The target is an HPt domain-containing protein from Bacteroidota, which may be one domain of a longer chain.

Target sequence: MDIKWNTSLLDLKNLIGISRGDPDQILKYLEQFQKLIPPRLAQLQQGLGKKDREMIRKIVHQMSPQLQFFGIEGIGTTITRLEFEYETLPMEELEDLVKHLIINLESALLEIVRIIRTYFK

Starting antibody, heavy and light variable domains, each chain numbered sequentially from its first residue: VH: EVQLQQSGAELVRPGSSVKISCKGSGYTDNGFFMNWVKQRPGQGLEWIGQIHLYYGITNYNGKFKGKATLTADKSSSTAYMQLSSLTSEDSAVYFCASSTFKRGGAMAFWGQGTSVTVSS VL: DIVLTQSPASLTVSLGQRATISCRASESVYSYGNNRLHWYQQKPGQPPKLLIYRASTLHSGIPARFSGSGSRTDFTLTINPVEADDVATYYCQQDGGHSRTFGGGTKLEIK

Modelled complex:
């Protein structure tokens, strides 16, 4: 297996740069992400089930700075639309955006588990 | 296992520049940062800086900003260090050393060293 | 920059005895749960060789007679028993700060 740090879902450039390459700091942030995301996924599923636009927007707003920090690919537009357009989006389209976010967060979580196992432990 | 091979010895004139290379092979877990270390004859070790081989992120010892420039070619797993405006103070052996996250960022793999001699 | 002060500058021991080398940091090298201090051995004409990382973890392939201890600012490398192959200069190195720095080295000789 050719492991040159490449990941398909995460751009870790920002995390590595801020940490100045400190592996213990990087690992600590990755582990913090592991702890953070499952409760947020549960909250998003609940908001989706209730069709609660305000709940969804609140959860997304709380997550946004943390997601920016971890460089998760392909969700930036989804986050922006859920934050800005939540009141006016057709419900079917809002639900599709939330489902897209959930799928990408689940995939990112799996990738972080793989990164920790492969490169740190 | 990771192996680092450095380019050969350099004899250069004051005021010129030199570029030395460090090619890595055998990466299985992570040799993500290539470090450069200076050792003058009979002296201790000085860290110059590091470069991330994939992302190109650099960190320098402030003493070497303006003196050393680190670059990398990730497709060939090769790191480069250019030293500019050479003086006799730059005459030294220069080591590349790979640090990995599994070993706490310690420099576990070292090249054989490249001797740079600046003479008039 | 964090200054690392090694003592002694040189050390002469008999075969089979214990050698103890000290490294003191000008400020703590404890960062994110670990002591960011590493030990290297360098023989003449060779690159440095990693012995100990994170203060006390023995690197793969290094004999168990090498050990490290200490925390935050005060660290010790112990060689017990000293063997002929241990004639070298030993360096501590930290990466708990913004820049990596080395101690001045300790030369070990056998009498």
């Amino acid at each position: 297996m050719d492991i040159k740090w490449n990941t398909s879902l995460l751009d870790l450039k920002n995390l590595i740069g801020i940490s100045r390459g400190d592996p213990d700091q990087i690992l600590k942030y990755l582990e913090q992400f592991q702890k953070l995301i499952p409760p947020r996924l549960a909250q998003l599923q609940q908001g989706l089930g209730k069709k609660d636009r305000e709940m969804i927007r609140k959860i997304v707003h709380q997550m946004s700075p943390q997601l920016q920090f971890f460089g998760i690919e392909g969700i930036g537009t989804t986050i922006t639309r859920l934050e800005f357009e939540y009141e006016t989006l057709p419900m079917e389209e809002l639900e599709d955006l939330v489902k897209h976010l959930i799928i990408n967060l689940e995939s990112a979580l799996l990738e972080i588990v793989r990164i920790i196992r492969t490169y740190f432990k | 296992e990771v192996q680092l091979q450095q380019s050969g010895a350099e004899l250069v004139r004051p005021g010129s520049s030199v570029k030395i290379s460090c090619k890595g092979s055998g990466y299985t877990d992570n040799g993500f940062f290539m470090n450069w270390v200076k050792q003058r004859p009979g002296q201790g070790l000085e860290w110059i800086g590091q470069i991330h081989l994939y992302y190109g992120i650099t960190n320098y010892n402030g003493k070497f900003k303006g003196k050393a420039t680190l670059t990398a070619d990730k497709s060939s797993s090769t790191a480069y260090m250019q030293l500019s405006s050479l003086t006799s103070e730059d005459s030294a052996v220069y080591f590349c050393a790979s640090s990995t996250f599994k070993r706490g960022g310690a420099m576990a793999f070292w090249g054989q060293g490249t001797s740079v001699t600046v003479s008039s | 920059d964090i200054v690392l002060t090694q003592s002694p500058a040189s050390l002469t021991v008999s075969l089979g005895q214990r050698a103890t080398i000290s490294c003191r940091a000008s400020e703590s090298v404890y960062s994110y749960g670990n002591n960011r201090l590493h030990w290297y051995q360098q023989k003449p004409g060779q690159p440095p060789k990693l012995l100990i990382y994170r203060a006390s973890t023995l690197h793969s392939g290094i004999p168990a007679r090498f050990s490290g201890s200490g925390s935050r600012t005060d660290f010790t490398l112990t060689i017990n028993p000293v063997e002929a192959d241990d004639v070298a200069t030993y360096y501590c190195q930290q990466d708990g700060g913004h820049s990596r720095t080395f101690g001045g080295g300790t030369k070990l000789e056998i009498k």

All structures here are models, and whether a change strengthened, weakened or preserved binding was likewise computed, not measured.

## Light-chain R36→K

This variant made a single replacement in CDR-L1, light-chain R36→K. Predicted affinity was higher than for the starting design, so the lysine was carried forward.

The original arginine formed salt bridges with target D22 and D24 and lay against target P23. The lysine kept both salt bridges and rested against the two aspartates, giving up the proline. Both side chains are positively charged and suit this acidic patch. The shorter lysine may simply fit better there, though the contacts alone do not account for the gain.

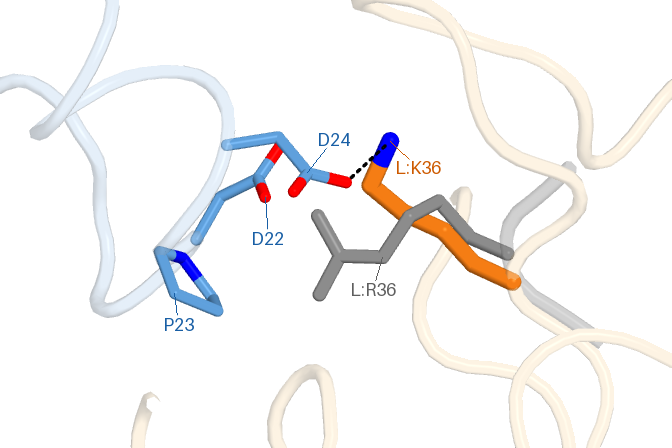
Light-chain R36→K beside target D22, P23 and D24, with the old side chain in gray, the new one in orange and the target residues in blue. Dashes in these pictures mark polar contacts in a single prediction; some don't hold up in repeat predictions, and the text doesn't count them.

## Heavy-chain I57→L

Here heavy-chain I57→L, in CDR-H2, was the only replacement. Computed binding stayed about level with the best design so far, and the isoleucine was kept for the time being.

Both side chains sat against target K13, I16 and G17, on one face of a helix. Leucine and isoleucine are equally greasy and nearly the same size, which probably explains the small effect. A contact between heavy-chain L53 and target I3 disappeared, with no visible cost in the prediction.

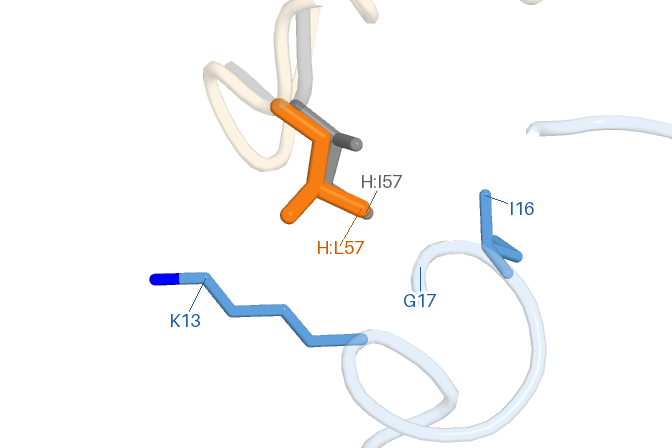
Heavy-chain I57→L beside target K13, I16 and G17.

## Heavy-chain F33→L, Y55→F and G105→N

Three heavy-chain replacements came together: F33→L in CDR-H1, Y55→F in CDR-H2 and G105→N in CDR-H3. The combination was predicted to destabilize the complex severely, and none of it was kept.

Heavy-chain F33 had touched target I16 and G21; the smaller leucine reached only G21. Heavy-chain Y55 had hydrogen-bonded to target W5 and to the backbone of target L12. Phenylalanine still lay against target W5, L12, K13 and I16, but without a hydroxyl it lost both hydrogen bonds. Heavy-chain N105, by contrast, gained a hydrogen bond to the backbone of target G21 and a firmer contact with P23, while heavy-chain Q50 gained one to the backbone of target R20. The lost tyrosine hydrogen bonds may have contributed to the drop, but this variant cannot separate the three replacements.

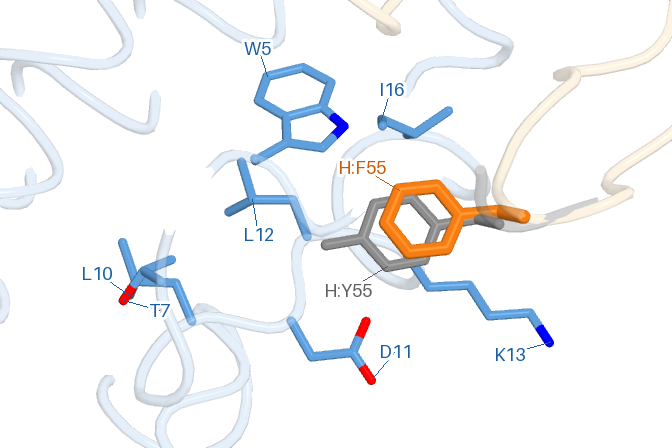
Heavy-chain Y55→F beside target W5, T7, L10, D11, L12, K13 and I16.

## Heavy-chain G31→Y, heavy-chain I57→Q and light-chain K36→I

This variant joined heavy-chain G31→Y in CDR-H1, heavy-chain I57→Q in CDR-H2 and light-chain K36→I in CDR-L1. Computed binding went down sharply, and the best design so far stood unchanged.

In that design, heavy-chain G31 had no lasting contact with the target, heavy-chain I57 covered target K13, I16 and G17, and light-chain K36 held its salt bridges with target D22 and D24. The model of the variant was too uncertain to say where the new side chains went. Isoleucine cannot carry the charge that lysine offered the two aspartates, which is one likely source of trouble, but the three replacements were not tested apart here.

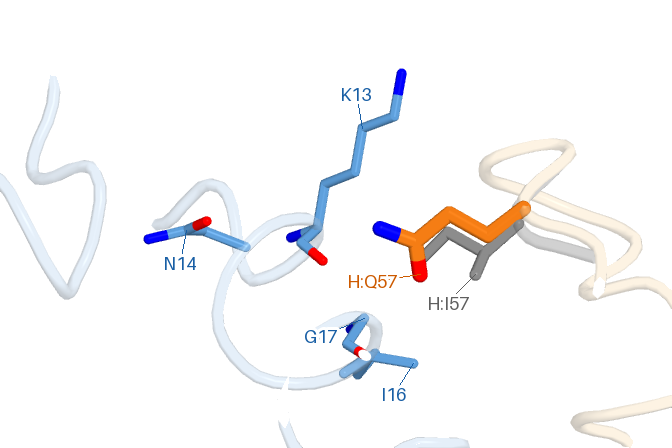
Heavy-chain I57→Q near target K13, N14, I16 and G17, with the variant laid onto the earlier design's pose.

## Heavy-chain K102→Q

The one replacement was heavy-chain K102→Q, in CDR-H3. Predicted affinity was essentially unchanged, and the lysine stayed.

Lysine had hydrogen-bonded to the backbone of target T118 and lain against target Y119 and F120. Glutamine made the same hydrogen bond and kept its contact with Y119, but left F120. The two backbones also formed a hydrogen bond between position 102 and target Y119. Since glutamine is polar but uncharged, the result suggests that a positive charge matters little at this spot.

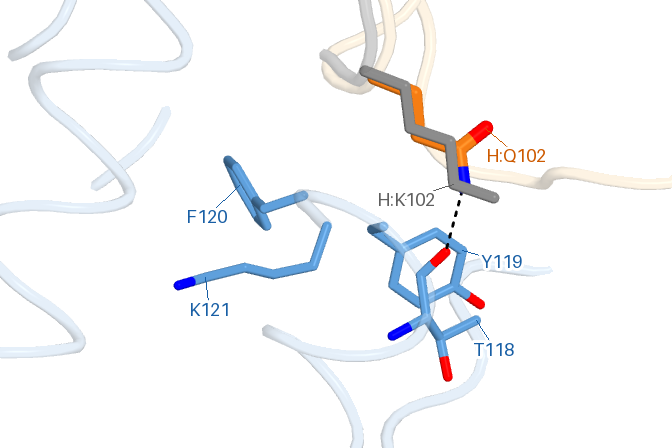
Heavy-chain K102→Q beside target T118, Y119, F120 and K121.

## Light-chain R54→T

In CDR-L2, light-chain R54→T was tested alone. It was computed to be strongly unfavorable, and the arginine was retained.

Light-chain R54 had formed a salt bridge with target D24. Threonine, short and uncharged, made no lasting contact with the target at all. Nearby, light-chain N34 no longer rested against target D24, nor light-chain K36 against target D22. The loss of a positive charge facing an aspartate is the likeliest reason for the fall.

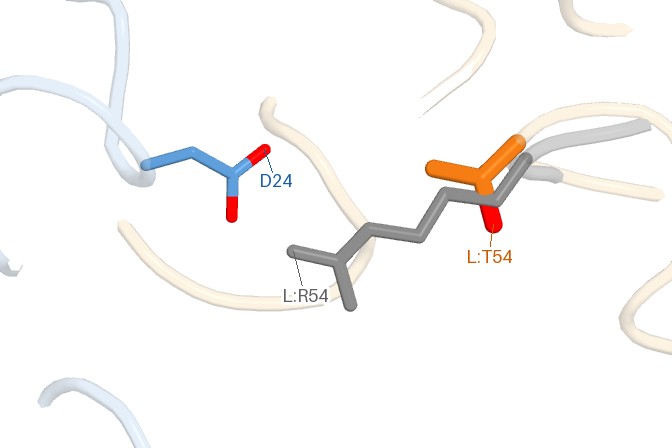
Light-chain R54→T beside target D24.

## Heavy-chain G104→V

This variant carried only heavy-chain G104→V, in CDR-H3. The complex was predicted to be much less stable, so glycine remained.

The contacts say little about why. Both glycine and valine only grazed target P23, and the one recorded loss was a contact between light-chain K36 and target D22. Valine is bulkier than glycine, and the loop may have no room for the extra size, but that is a guess the contacts neither confirm nor exclude.

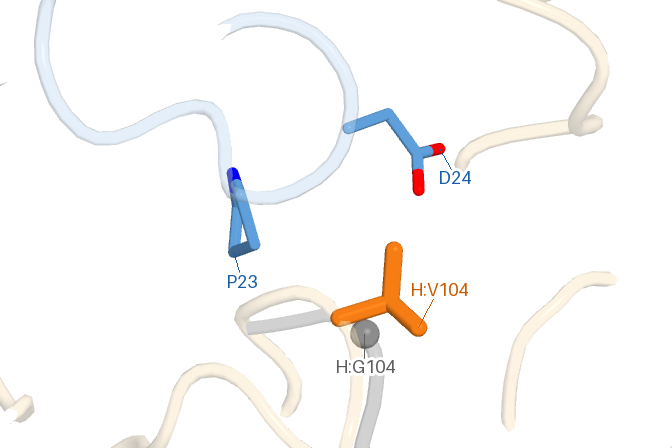
Heavy-chain G104→V beside target P23 and D24.

## Light-chain K36→L

The replacement was light-chain K36→L, in CDR-L1, with nothing else altered. Predicted affinity was far lower, and the lysine stayed in the best design so far.

Lysine had paired with target D22 and D24 through salt bridges. Leucine is of broadly similar size but has no charge to offer them. No reliable placement of the variant was obtained, so its new contacts cannot be described. The loss of charge remains the plainest explanation, and it fits the earlier isoleucine variant, in which two other positions had also changed.

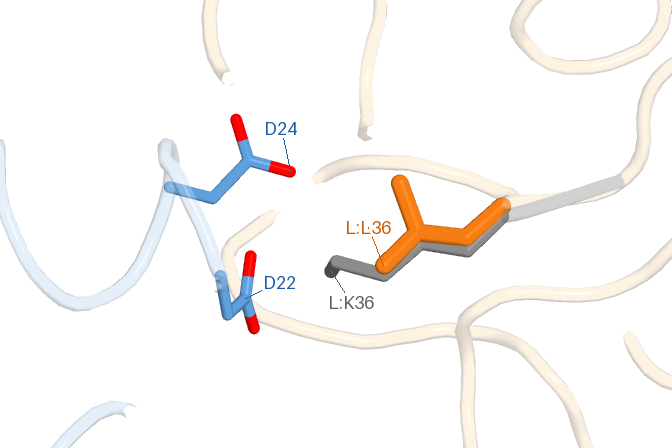
Light-chain K36→L near target D22 and D24, with the variant laid onto the earlier design's pose.

## Heavy-chain G31→A, heavy-chain I57→L and light-chain V29→I

Heavy-chain G31→A in CDR-H1, heavy-chain I57→L in CDR-H2 and light-chain V29→I in CDR-L1 were introduced together. The trio was computed to be favorable, and all three replacements were carried forward.

Heavy-chain A31 now touched target W5 and Y119, where glycine had made no lasting contact. Heavy-chain D29 gained a hydrogen bond to target Y119. Heavy-chain L57 covered the same K13, I16 and G17 as before, and light-chain position 29 stayed away from the target in both forms. Some contacts were lost: heavy-chain H52 with target I16, heavy-chain L53 with target I3, and a hydrogen bond from heavy-chain S77 to the backbone of target M1.

Leucine at 57 had made little difference when tested alone against this same design. The small methyl of A31 may have helped by filling space beside the two aromatic residues, but its share was not isolated from that of light-chain I29.

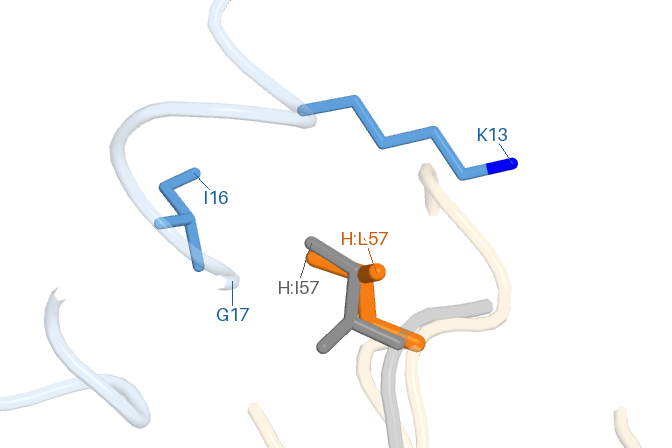
Heavy-chain I57→L beside target K13, I16 and G17.

## Heavy-chain H52→F

Heavy-chain H52→F, in CDR-H2, was the sole replacement. It was predicted to stabilize the complex, and the phenylalanine joined the best design so far.

Histidine had only brushed target I16. Phenylalanine lay firmly against both target W5 and I16, and heavy-chain F101 gained a contact with target Y119. A hydrogen bond from the backbone of light-chain H98 to target R20 was lost. A larger, greasier aromatic ring probably suits a surface made of tryptophan and isoleucine better than the more polar histidine does.

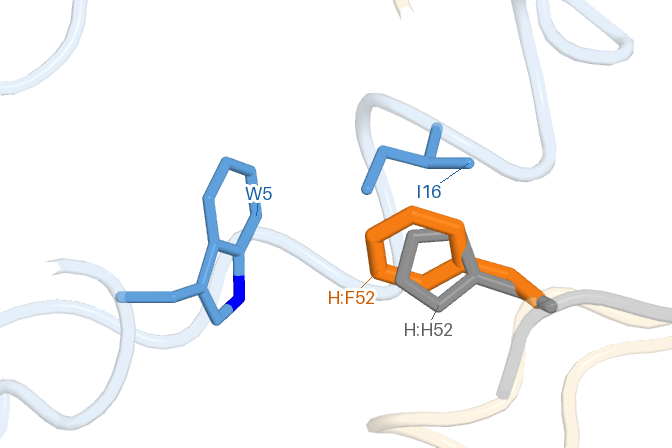
Heavy-chain H52→F beside target W5 and I16.

## Heavy-chain F101→V

A single replacement in CDR-H3, heavy-chain F101→V, was made next. Computed binding went down, and phenylalanine was kept.

Heavy-chain F101 had reached six target residues: W5, I16, P23, I26, Y119 and F120. Valine held on to P23, Y119 and F120 but lost the other three. Heavy-chain K102 also lost its hydrogen bond to the backbone of target T118. Valine is greasy too, so its smaller size, and with it the lost contact area, is the likely weakness.

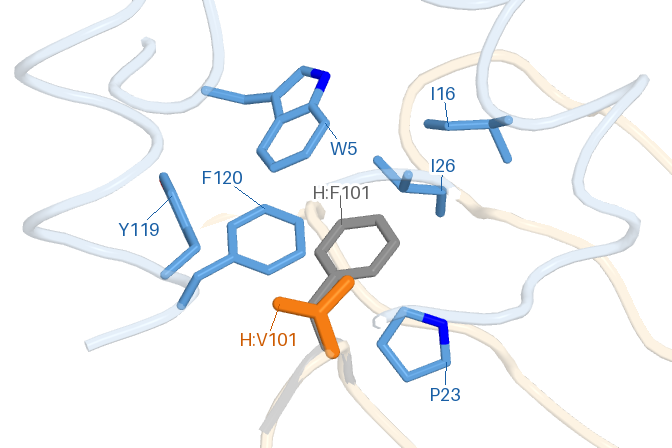
Heavy-chain F101→V beside target W5, I16, P23, I26, Y119 and F120.

## Light-chain N34→E

In CDR-L1, light-chain N34→E stood alone. Predicted affinity held roughly steady, and asparagine was retained.

Asparagine had hydrogen-bonded to target D24. Glutamate still lay against that residue but lost the hydrogen bond and brought a second negative charge close to it. A clear penalty might have been expected. The positive charges of light-chain K36 and R54, both paired with target D24, may have offset the repulsion, though the contacts do not settle the matter.

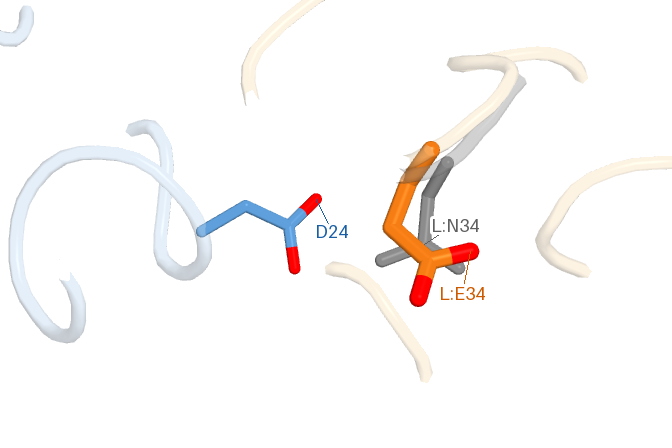
Light-chain N34→E beside target D24.

## Heavy-chain Y54→K, heavy-chain G105→A and light-chain S31→E

This variant combined heavy-chain Y54→K in CDR-H2, heavy-chain G105→A in CDR-H3 and light-chain S31→E in CDR-L1. Together they were computed to be unfavorable, and none was adopted.

Heavy-chain K54 still lay against target W5, as tyrosine had, and heavy-chain A105 made a fuller contact with target P23 than glycine. Light-chain E31, however, placed a negative charge near target D22, where serine had been neutral. Elsewhere, heavy-chain F52 and Y55 lost their contact with target W5, and heavy-chain F33 lost I16. Repulsion between E31 and D22 may have played a part, but the three effects cannot be told apart.

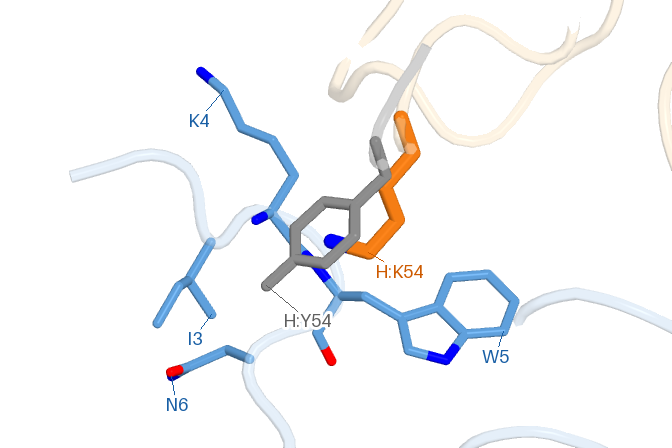
Heavy-chain Y54→K beside target I3, K4, W5 and N6.

## Heavy-chain T28→L, Y54→D and Y55→F

Three heavy-chain replacements were made at once: T28→L in CDR-H1, and Y54→D and Y55→F in CDR-H2. The set was predicted to destabilize the complex by a wide margin, and the best design so far was unchanged.

Heavy-chain F55 kept target K13 and I16 but lost its contacts with W5 and L12, along with the hydrogen bonds to W5 and to the backbone of L12. Heavy-chain D54 only grazed target W5 and N6, where tyrosine had lain squarely against W5. Heavy-chain L28 brushed target M1 and I3 in place of D2. Heavy-chain L57 also lost target K13, and heavy-chain K102 its hydrogen bond to the backbone of T118. Swapping an aromatic ring for a small charged group beside a tryptophan probably hurt, as may the missing hydroxyl at 55, but the shares are unknown.

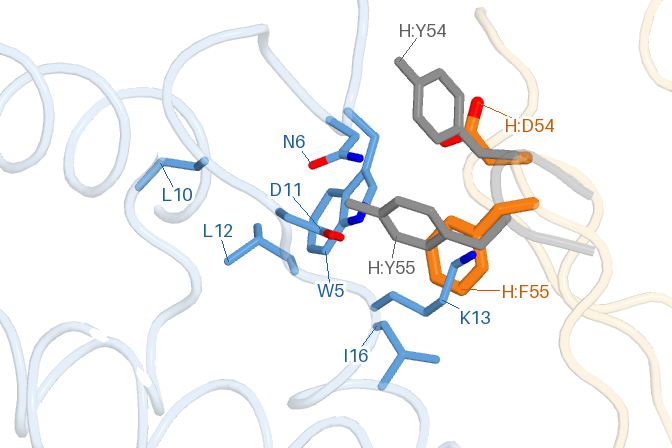
Heavy-chain Y55→F and Y54→D beside target W5, N6, L10, D11, L12, K13 and I16.

## Heavy-chain L57→W

Only heavy-chain L57→W, in CDR-H2, was changed. Computed binding was about the same, and leucine stayed.

Tryptophan kept leucine's contacts with target K13, I16 and G17 and extended them to R20 and G21. Heavy-chain K102, meanwhile, lost its hydrogen bond to the backbone of target T118. The added contact from the larger ring may have been balanced by that loss. A wider footprint did not by itself bring a higher predicted affinity.

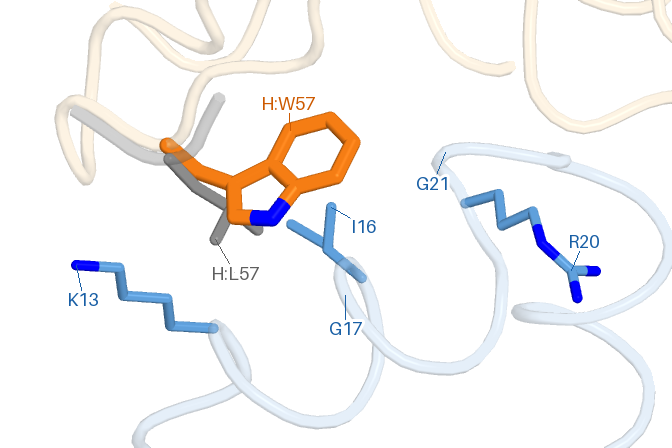
Heavy-chain L57→W beside target K13, I16, G17, R20 and G21.

## Heavy-chain D29→E, Y55→N and G104→L

This variant held three heavy-chain replacements: D29→E in CDR-H1, Y55→N in CDR-H2 and G104→L in CDR-H3. Predicted affinity was much lower, and none was carried forward.

In the best design so far, heavy-chain D29 hydrogen-bonded to target Y119, heavy-chain Y55 lay against W5, L12, K13 and I16 while hydrogen-bonding to W5 and to the backbone of L12, and heavy-chain G104 only grazed P23. The variant's own arrangement could not be modelled reliably. Asparagine lacks tyrosine's aromatic ring and would be expected to cover less of the greasy surface. Position 104 had also tolerated valine badly on its own, so the blame cannot be assigned to one residue.

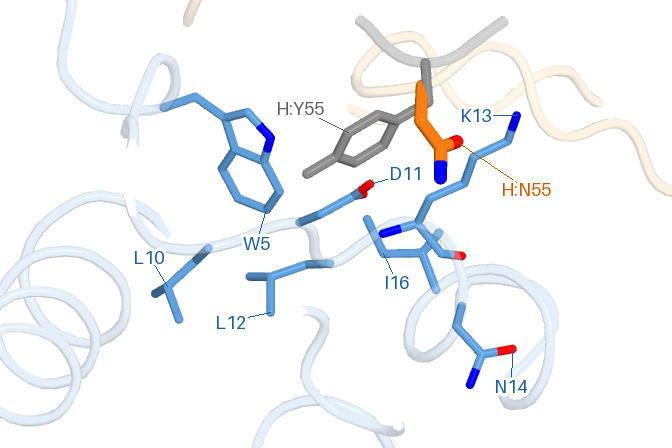
Heavy-chain Y55→N near target W5, L10, D11, L12, K13, N14 and I16, with the variant laid onto the earlier design's pose.

## The final design

The overall best was the design reached with heavy-chain H52→F. It differs from the start by heavy-chain G31→A, H52→F and I57→L and light-chain V29→I and R36→K, and its predicted affinity was far higher than that of the starting antibody.

Final antibody sequence: VH: EVQLQQSGAELVRPGSSVKISCKGSGYTDNAFFMNWVKQRPGQGLEWIGQIFLYYGLTNYNGKFKGKATLTADKSSSTAYMQLSSLTSEDSAVYFCASSTFKRGGAMAFWGQGTSVTVSS VL: DIVLTQSPASLTVSLGQRATISCRASESIYSYGNNKLHWYQQKPGQPPKLLIYRASTLHSGIPARFSGSGSRTDFTLTINPVEADDVATYYCQQDGGHSRTFGGGTKLEIK

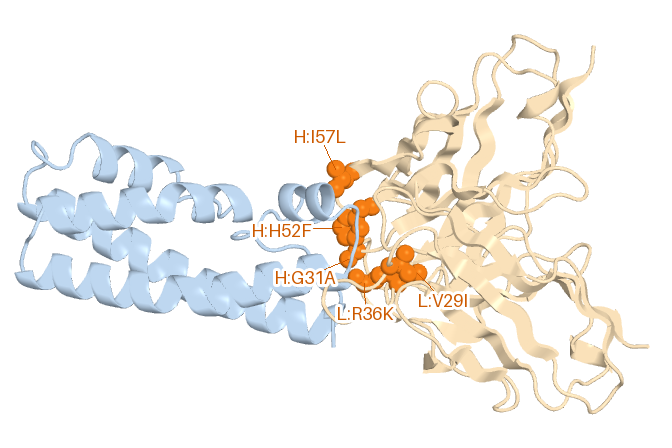
The whole final complex, with the target in pale blue, the binder in pale orange and the side chains that differ from the start as orange spheres.

## What this target wants from a binder

The predictions favor two kinds of chemistry on two neighboring surfaces.

Target D22 and D24 call for positive charge from the light chain. Lysine at 36 was predicted to be better than arginine, and leucine there far worse. Arginine at 54 also appears important, since threonine cost a great deal. Light-chain position 34 is more forgiving: asparagine and glutamate came out alike.

The surface around target W5, I16 and Y119 favors large, greasy and aromatic heavy-chain side chains. Phenylalanine did better than histidine at 52 and better than valine at 101. Tyrosine at 55 combines a ring with hydrogen bonds. Every variant that replaced it fared far worse, but always alongside other replacements, so its importance is likely rather than shown. The same caution applies to keeping phenylalanine at 33 and tyrosine at 54. At 57, isoleucine, leucine and tryptophan were nearly equivalent, while glutamine appeared only in an unfavorable combination. At 102, lysine and glutamine served equally well.

The predictions advise against removing positive charge opposite the aspartates, trimming the ring at 101, and adding bulk at heavy-chain G104, where valine alone was strongly unfavorable. At heavy-chain 31, alanine belonged to a favorable trio and tyrosine to an unfavorable one, a hint, not proof, that a small residue suits that position.